User: Which surface of the target does the binder cover? The target is a VanZ like family protein from Desulfonema limicola, possibly just one domain of it.

Target sequence: MDKILHFGGYAFLGALFFRAFNASLPDSKIKTIIFISITTSVLYGLTDELHQSFTTSRSADIMDFAADTAGSIFGVLTYCLVSSKISFFIQKKAKITKKSLRTNP

Starting binder: MEEVREEMRQRLETILDILAEASGPEYAEYMRPPFEVALELNLAEIERAGRRSPERAERAVAELEFILAAMEGFFRAMAEQ

Advisor: It covers a helical, largely hydrophobic face, mostly target residues I4 to S24, with additional contacts on other helices. The 81-residue minibinder lays its second and third helices across this face. All structures and outcomes here come from computational prediction, not measurement. Each step is compared with the running best, initially the starting design.

User: What happens with L19E/E45K?

Advisor: The calculation disfavors it. Binder L19, in helix 1, only grazes target L5, and glutamate makes no lasting contact. In helix 2, E45 loses its salt bridge to target R19, and lysine lies against target A23 and S24. A positive charge near arginine is a plausible cause, though this step cannot separate the edits.

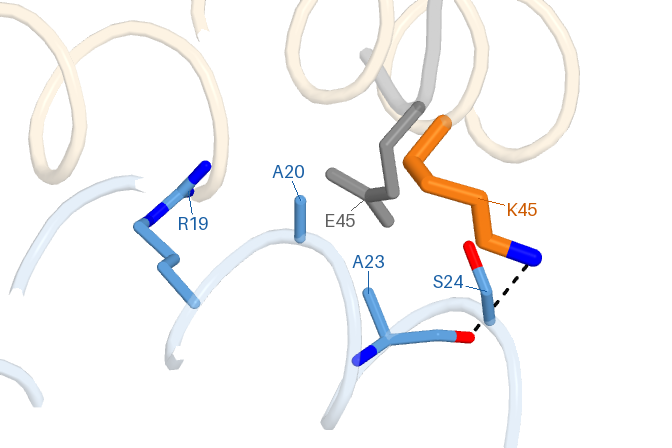
E45K beside target R19, A23 and S24, with the old side chain gray, the new one orange and target residues blue. The close-ups each come from a single predicted structure, whose polar contacts are dashed; the text follows the consensus of the predictions, so the two can differ.

User: And M1L/A38F?

Advisor: This pair is strongly disfavored. Neither residue at binder position 1 holds a target contact. In helix 2, A38 sits against target L16 and F17, whereas phenylalanine meets F17, A20 and F21, and binder N42 loses its hydrogen bond to the target L16 backbone. The ring may be too bulky here, although it is not tested alone.

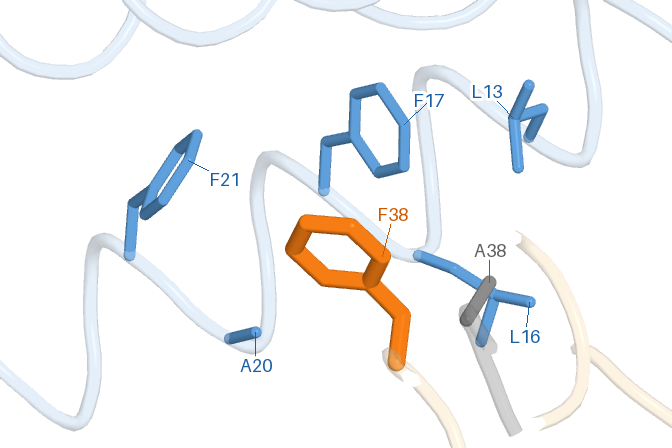
A38F among target L16, F17, A20 and F21.

User: What about R59Q, in helix 3?

Advisor: The calculation is indifferent. Arginine rests on target I90, while glutamine just brushes S87 and I90, so that contact seems dispensable.

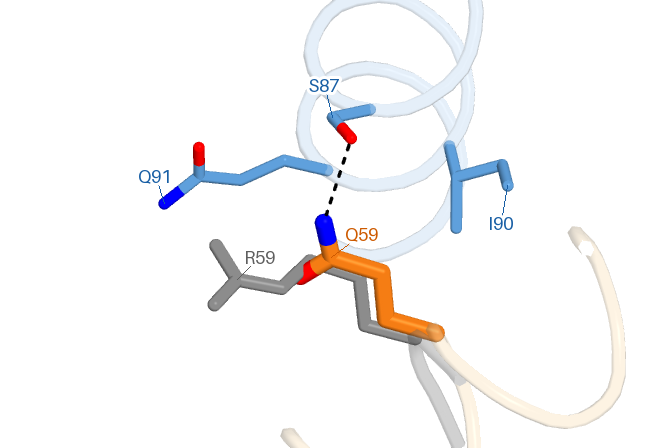
R59Q near target S87 and I90.

User: How does Y27M fare?

Advisor: It comes out level. Methionine keeps this helix 2 position against target L5 and H6, suggesting that a flexible nonpolar chain can replace the ring.

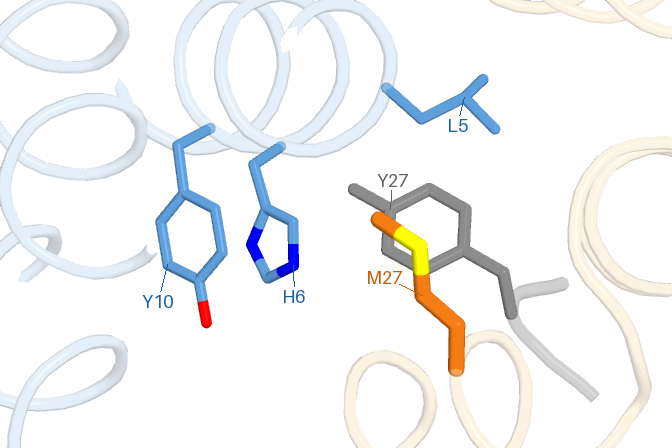
Y27M with target L5, H6 and Y10.

User: And F75Y, in helix 3?

Advisor: It is neither favored nor disfavored. The ring trades target G9 for L5, while binder A22 loses L5. The added hydroxyl finds no hydrogen bond to the target.

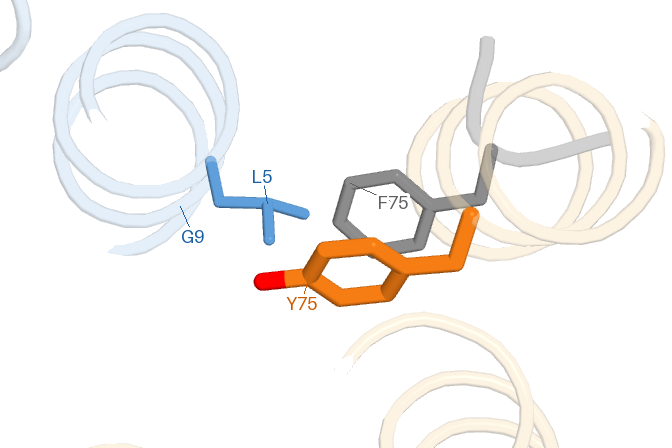
F75Y beside target L5 and G9.

User: What does A70G do?

Advisor: The outcome is essentially unchanged. Removing this helix 3 methyl leaves little contact with target F12, which binder F35 also loses. Binder M71 and F74 still cover that ring, perhaps sufficiently.

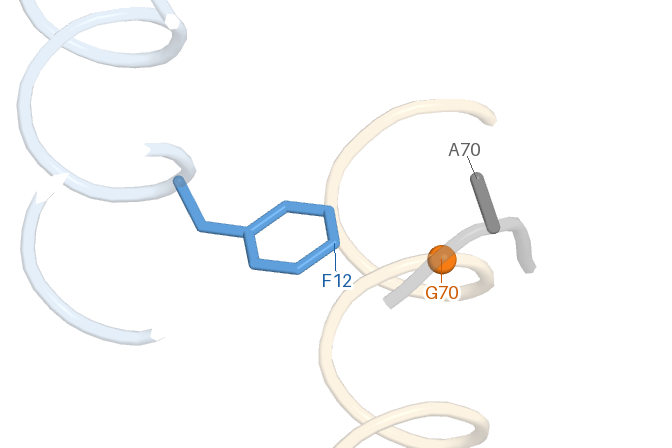
A70G next to target F12.

User: What about E58D?

Advisor: The calculation has no preference. This helix 3 glutamate hardly reaches target A94 and K98, so the shorter, detached aspartate has little to lose.

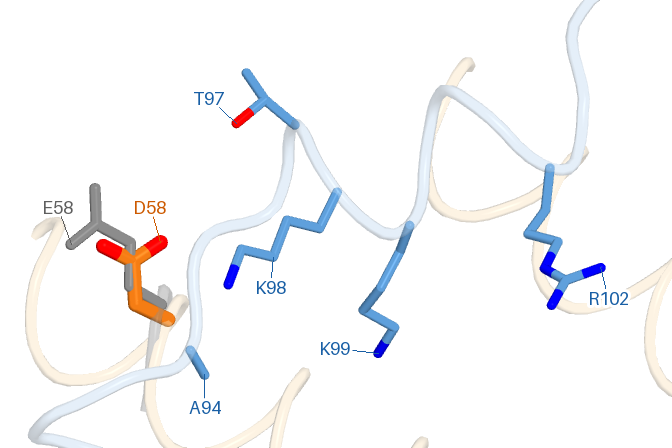
E58D near target A94 and K98.

User: And L19A?

Advisor: It ties with the running best. Alanine gives up a glancing contact with target L5, which binder F74 and F75 now touch. The leucine appears unnecessary for the interface.

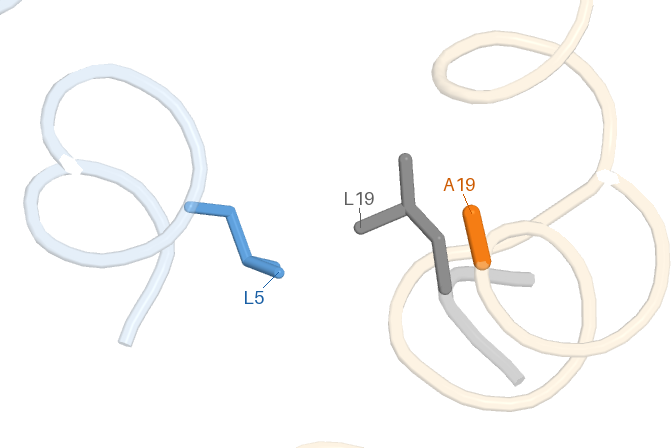
L19A near target L5.

User: How about A38S/L64M?

Advisor: Together they make no real difference. Serine keeps alanine's contacts with target L16 and F17, consistent with a site suited to small residues. In helix 3, methionine settles against target L16 and R19, which leucine only skims, without evident benefit.

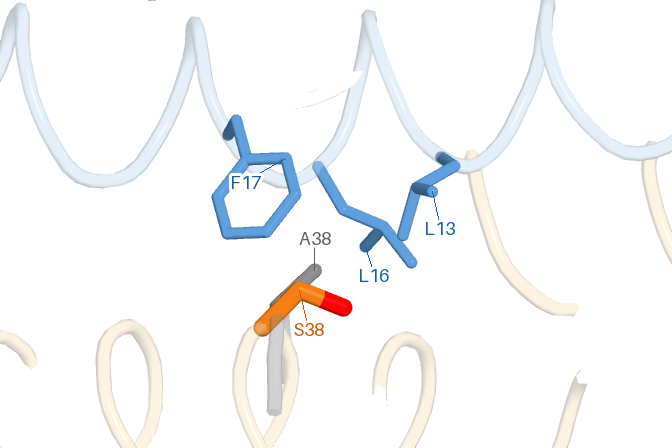
A38S with target L13, L16 and F17.

User: What comes of N42M/E63I?

Advisor: The calculation disfavors it heavily. Binder N42, in helix 2, hydrogen-bonds to target R19 and the L16 backbone. E63, in helix 3, forms a salt bridge with R19 and a hydrogen bond with target S87. Both replacements still touch R19 but cannot make these bonds. Surrounding a charge with nonpolar groups is probably costly, though each edit's share is unknown.

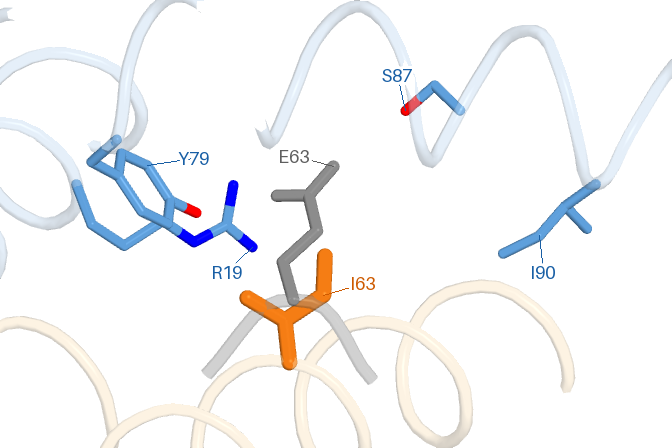
E63I among target R19, Y79, S87 and I90.

User: And F35Q, in helix 2?

Advisor: The calculation rates it about equal. Phenylalanine touches target G9, F12, L13 and L16. Glutamine keeps L13 and hydrogen-bonds to the G9 backbone, which may offset the lost packing.

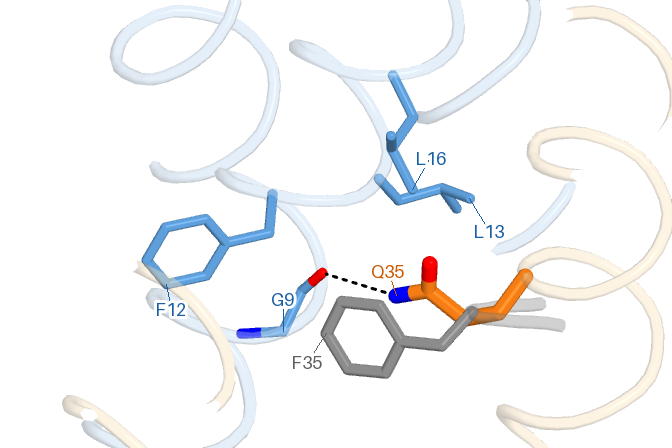
F35Q with target G9, F12, L13 and L16.

User: What about A60L, in helix 3?

Advisor: It is disfavored. Alanine scarcely meets target R19, while leucine presses against it and adds a hydrogen bond from its own backbone. However, binder E45 loses its salt bridge to R19, and binder R48 its hydrogen bond to target S24. The added bulk seems to disturb more valuable polar contacts.

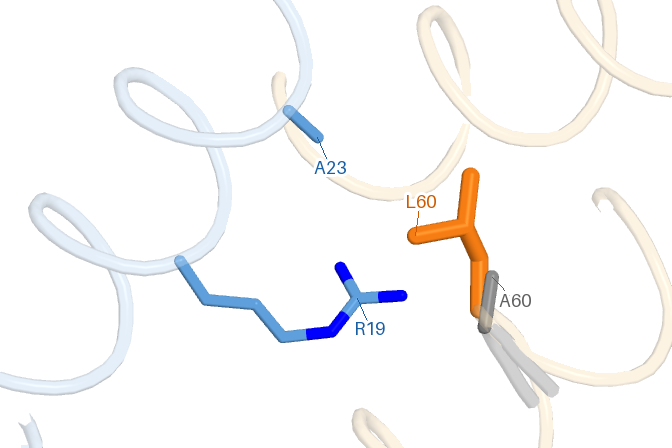
A60L near target R19 and A23.

User: How does Y27H compare?

Advisor: Neither version is favored. Histidine only brushes target L5 and H6, where tyrosine sits firmly, suggesting that this position contributes little.

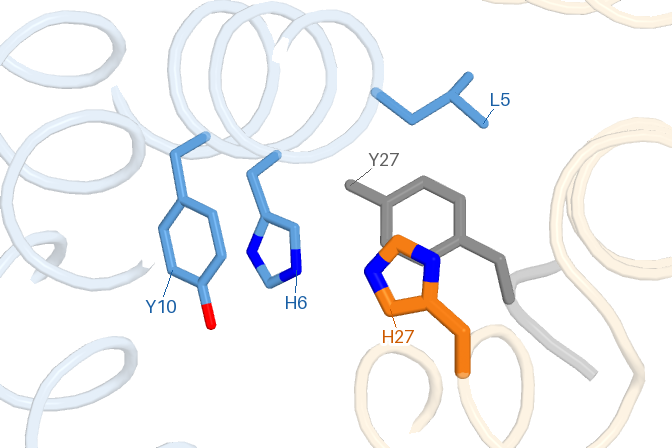
Y27H with target L5, H6 and Y10.

User: What if R59Q/A70G are combined?

Advisor: The pair is neutral, like each edit alone. Glutamine here rests on target I90, as arginine does, and glycine again has little contact with target F12.

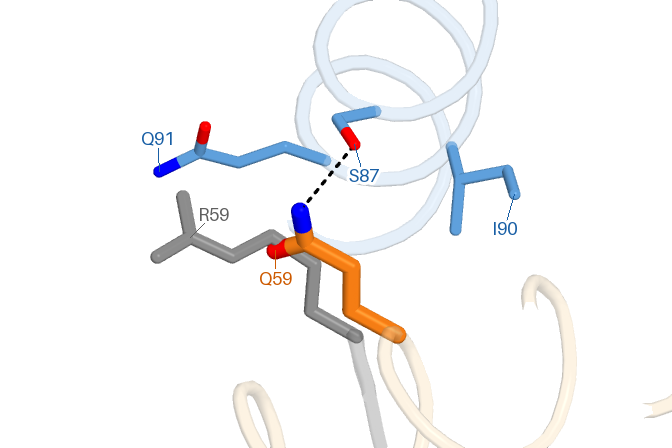
R59Q near target S87, I90 and Q91.

User: And M1K/F74N?

Advisor: The calculation disfavors this step. Binder position 1 stays off the target. In helix 3, F74 spans target I4, G8 and F12, but asparagine keeps only F12. Losing a broad ring over the flat glycine surface is the likelier cause, though the edits are not separated.

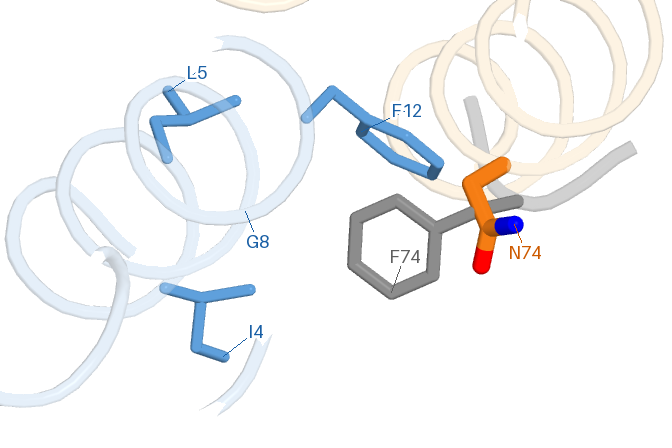
F74N with target I4, L5, G8 and F12.

User: What happens with L64V/F75H?

Advisor: It is favored by the calculation and becomes the running best. Binder V64 sits against target R19, which leucine only skims. H75 lightly touches target L5 and G9, where phenylalanine rests on G9. Binder F74 gains L5, while several helix 2 contacts disappear. These shifts do not clearly explain the gain, and neither edit can be credited alone.

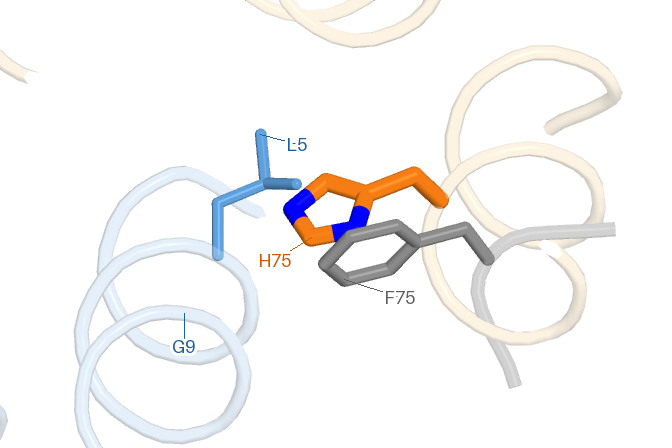
F75H beside target L5 and G9.

User: What does E45K do by itself on that design?

Advisor: It is disfavored. The salt bridge to target R19 disappears, and although lysine hydrogen-bonds to target S24, binder R48 loses its own bond there. With the edit isolated, the case for a negative charge beside R19 is stronger.

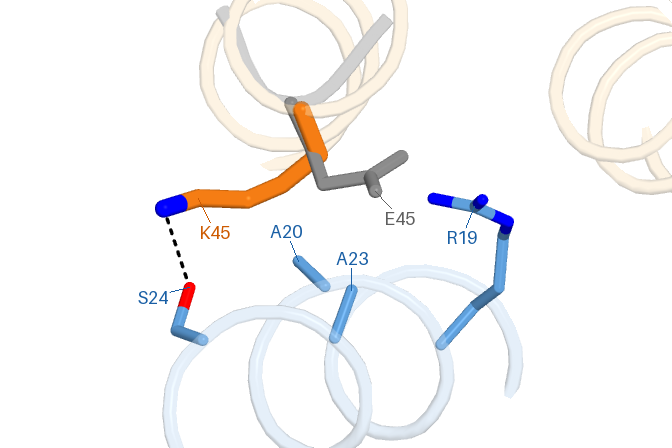
E45K near target R19, A23 and S24.

User: And Y30R, in helix 2?

Advisor: The calculation favors it, so it is carried forward. In the running best, tyrosine leans on target H51. Arginine instead lies against target D48 and Q52 and forms a salt bridge with D48, while binder L41 gains target F21. The new charge pair probably accounts for the improvement.

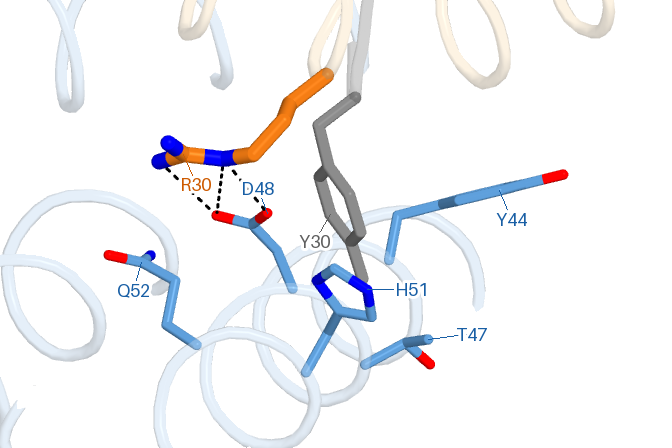
Y30R with target D48, H51 and Q52.

User: Which design is best overall?

Advisor: The one carrying Y30R/L64V/F75H, which is favored over the start and has a confidently predicted interface.

Final binder: MEEVREEMRQRLETILDILAEASGPEYAERMRPPFEVALELNLAEIERAGRRSPERAERAVAEVEFILAAMEGFHRAMAEQ

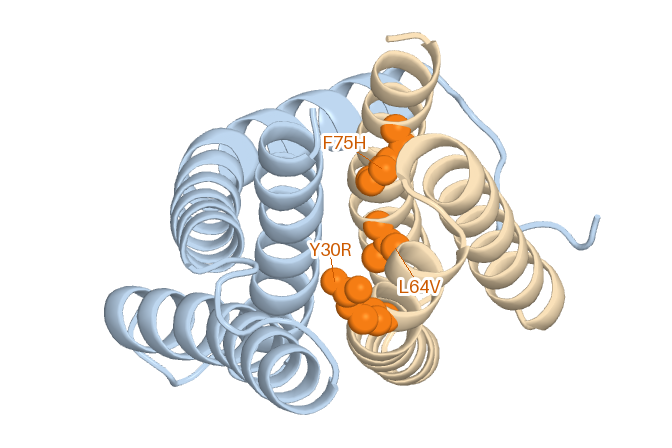
The final complex, with the target pale blue, the binder pale orange and side chains differing from the start as orange spheres.

User: So what does this target want from a binder?

Advisor: The predictions favor polar partners for its charges. Target R19 is served by acidic side chains at binder 45 and 63 and a hydrogen-bonding amide at 42, with the clearest evidence at 45. Target D48 suits arginine at binder 30.

On the hydrophobic face, they favor keeping a large ring at binder 74, over target I4, L5, G8 and F12, and a small residue at 38, against target L16 and F17. Valine at 64 and histidine at 75 are supported as a pair. Binder P34, L41, F66, I67, M71 and M78 also supply nonpolar contacts but are untested, while 27, 35, 58, 59 and 70 tolerate the replacements tried.

The predictions argue against lysine at 45 and leucine at 60. On evidence from paired edits, also avoid bulk at 38, a small polar residue at 74, and nonpolar residues at both 42 and 63.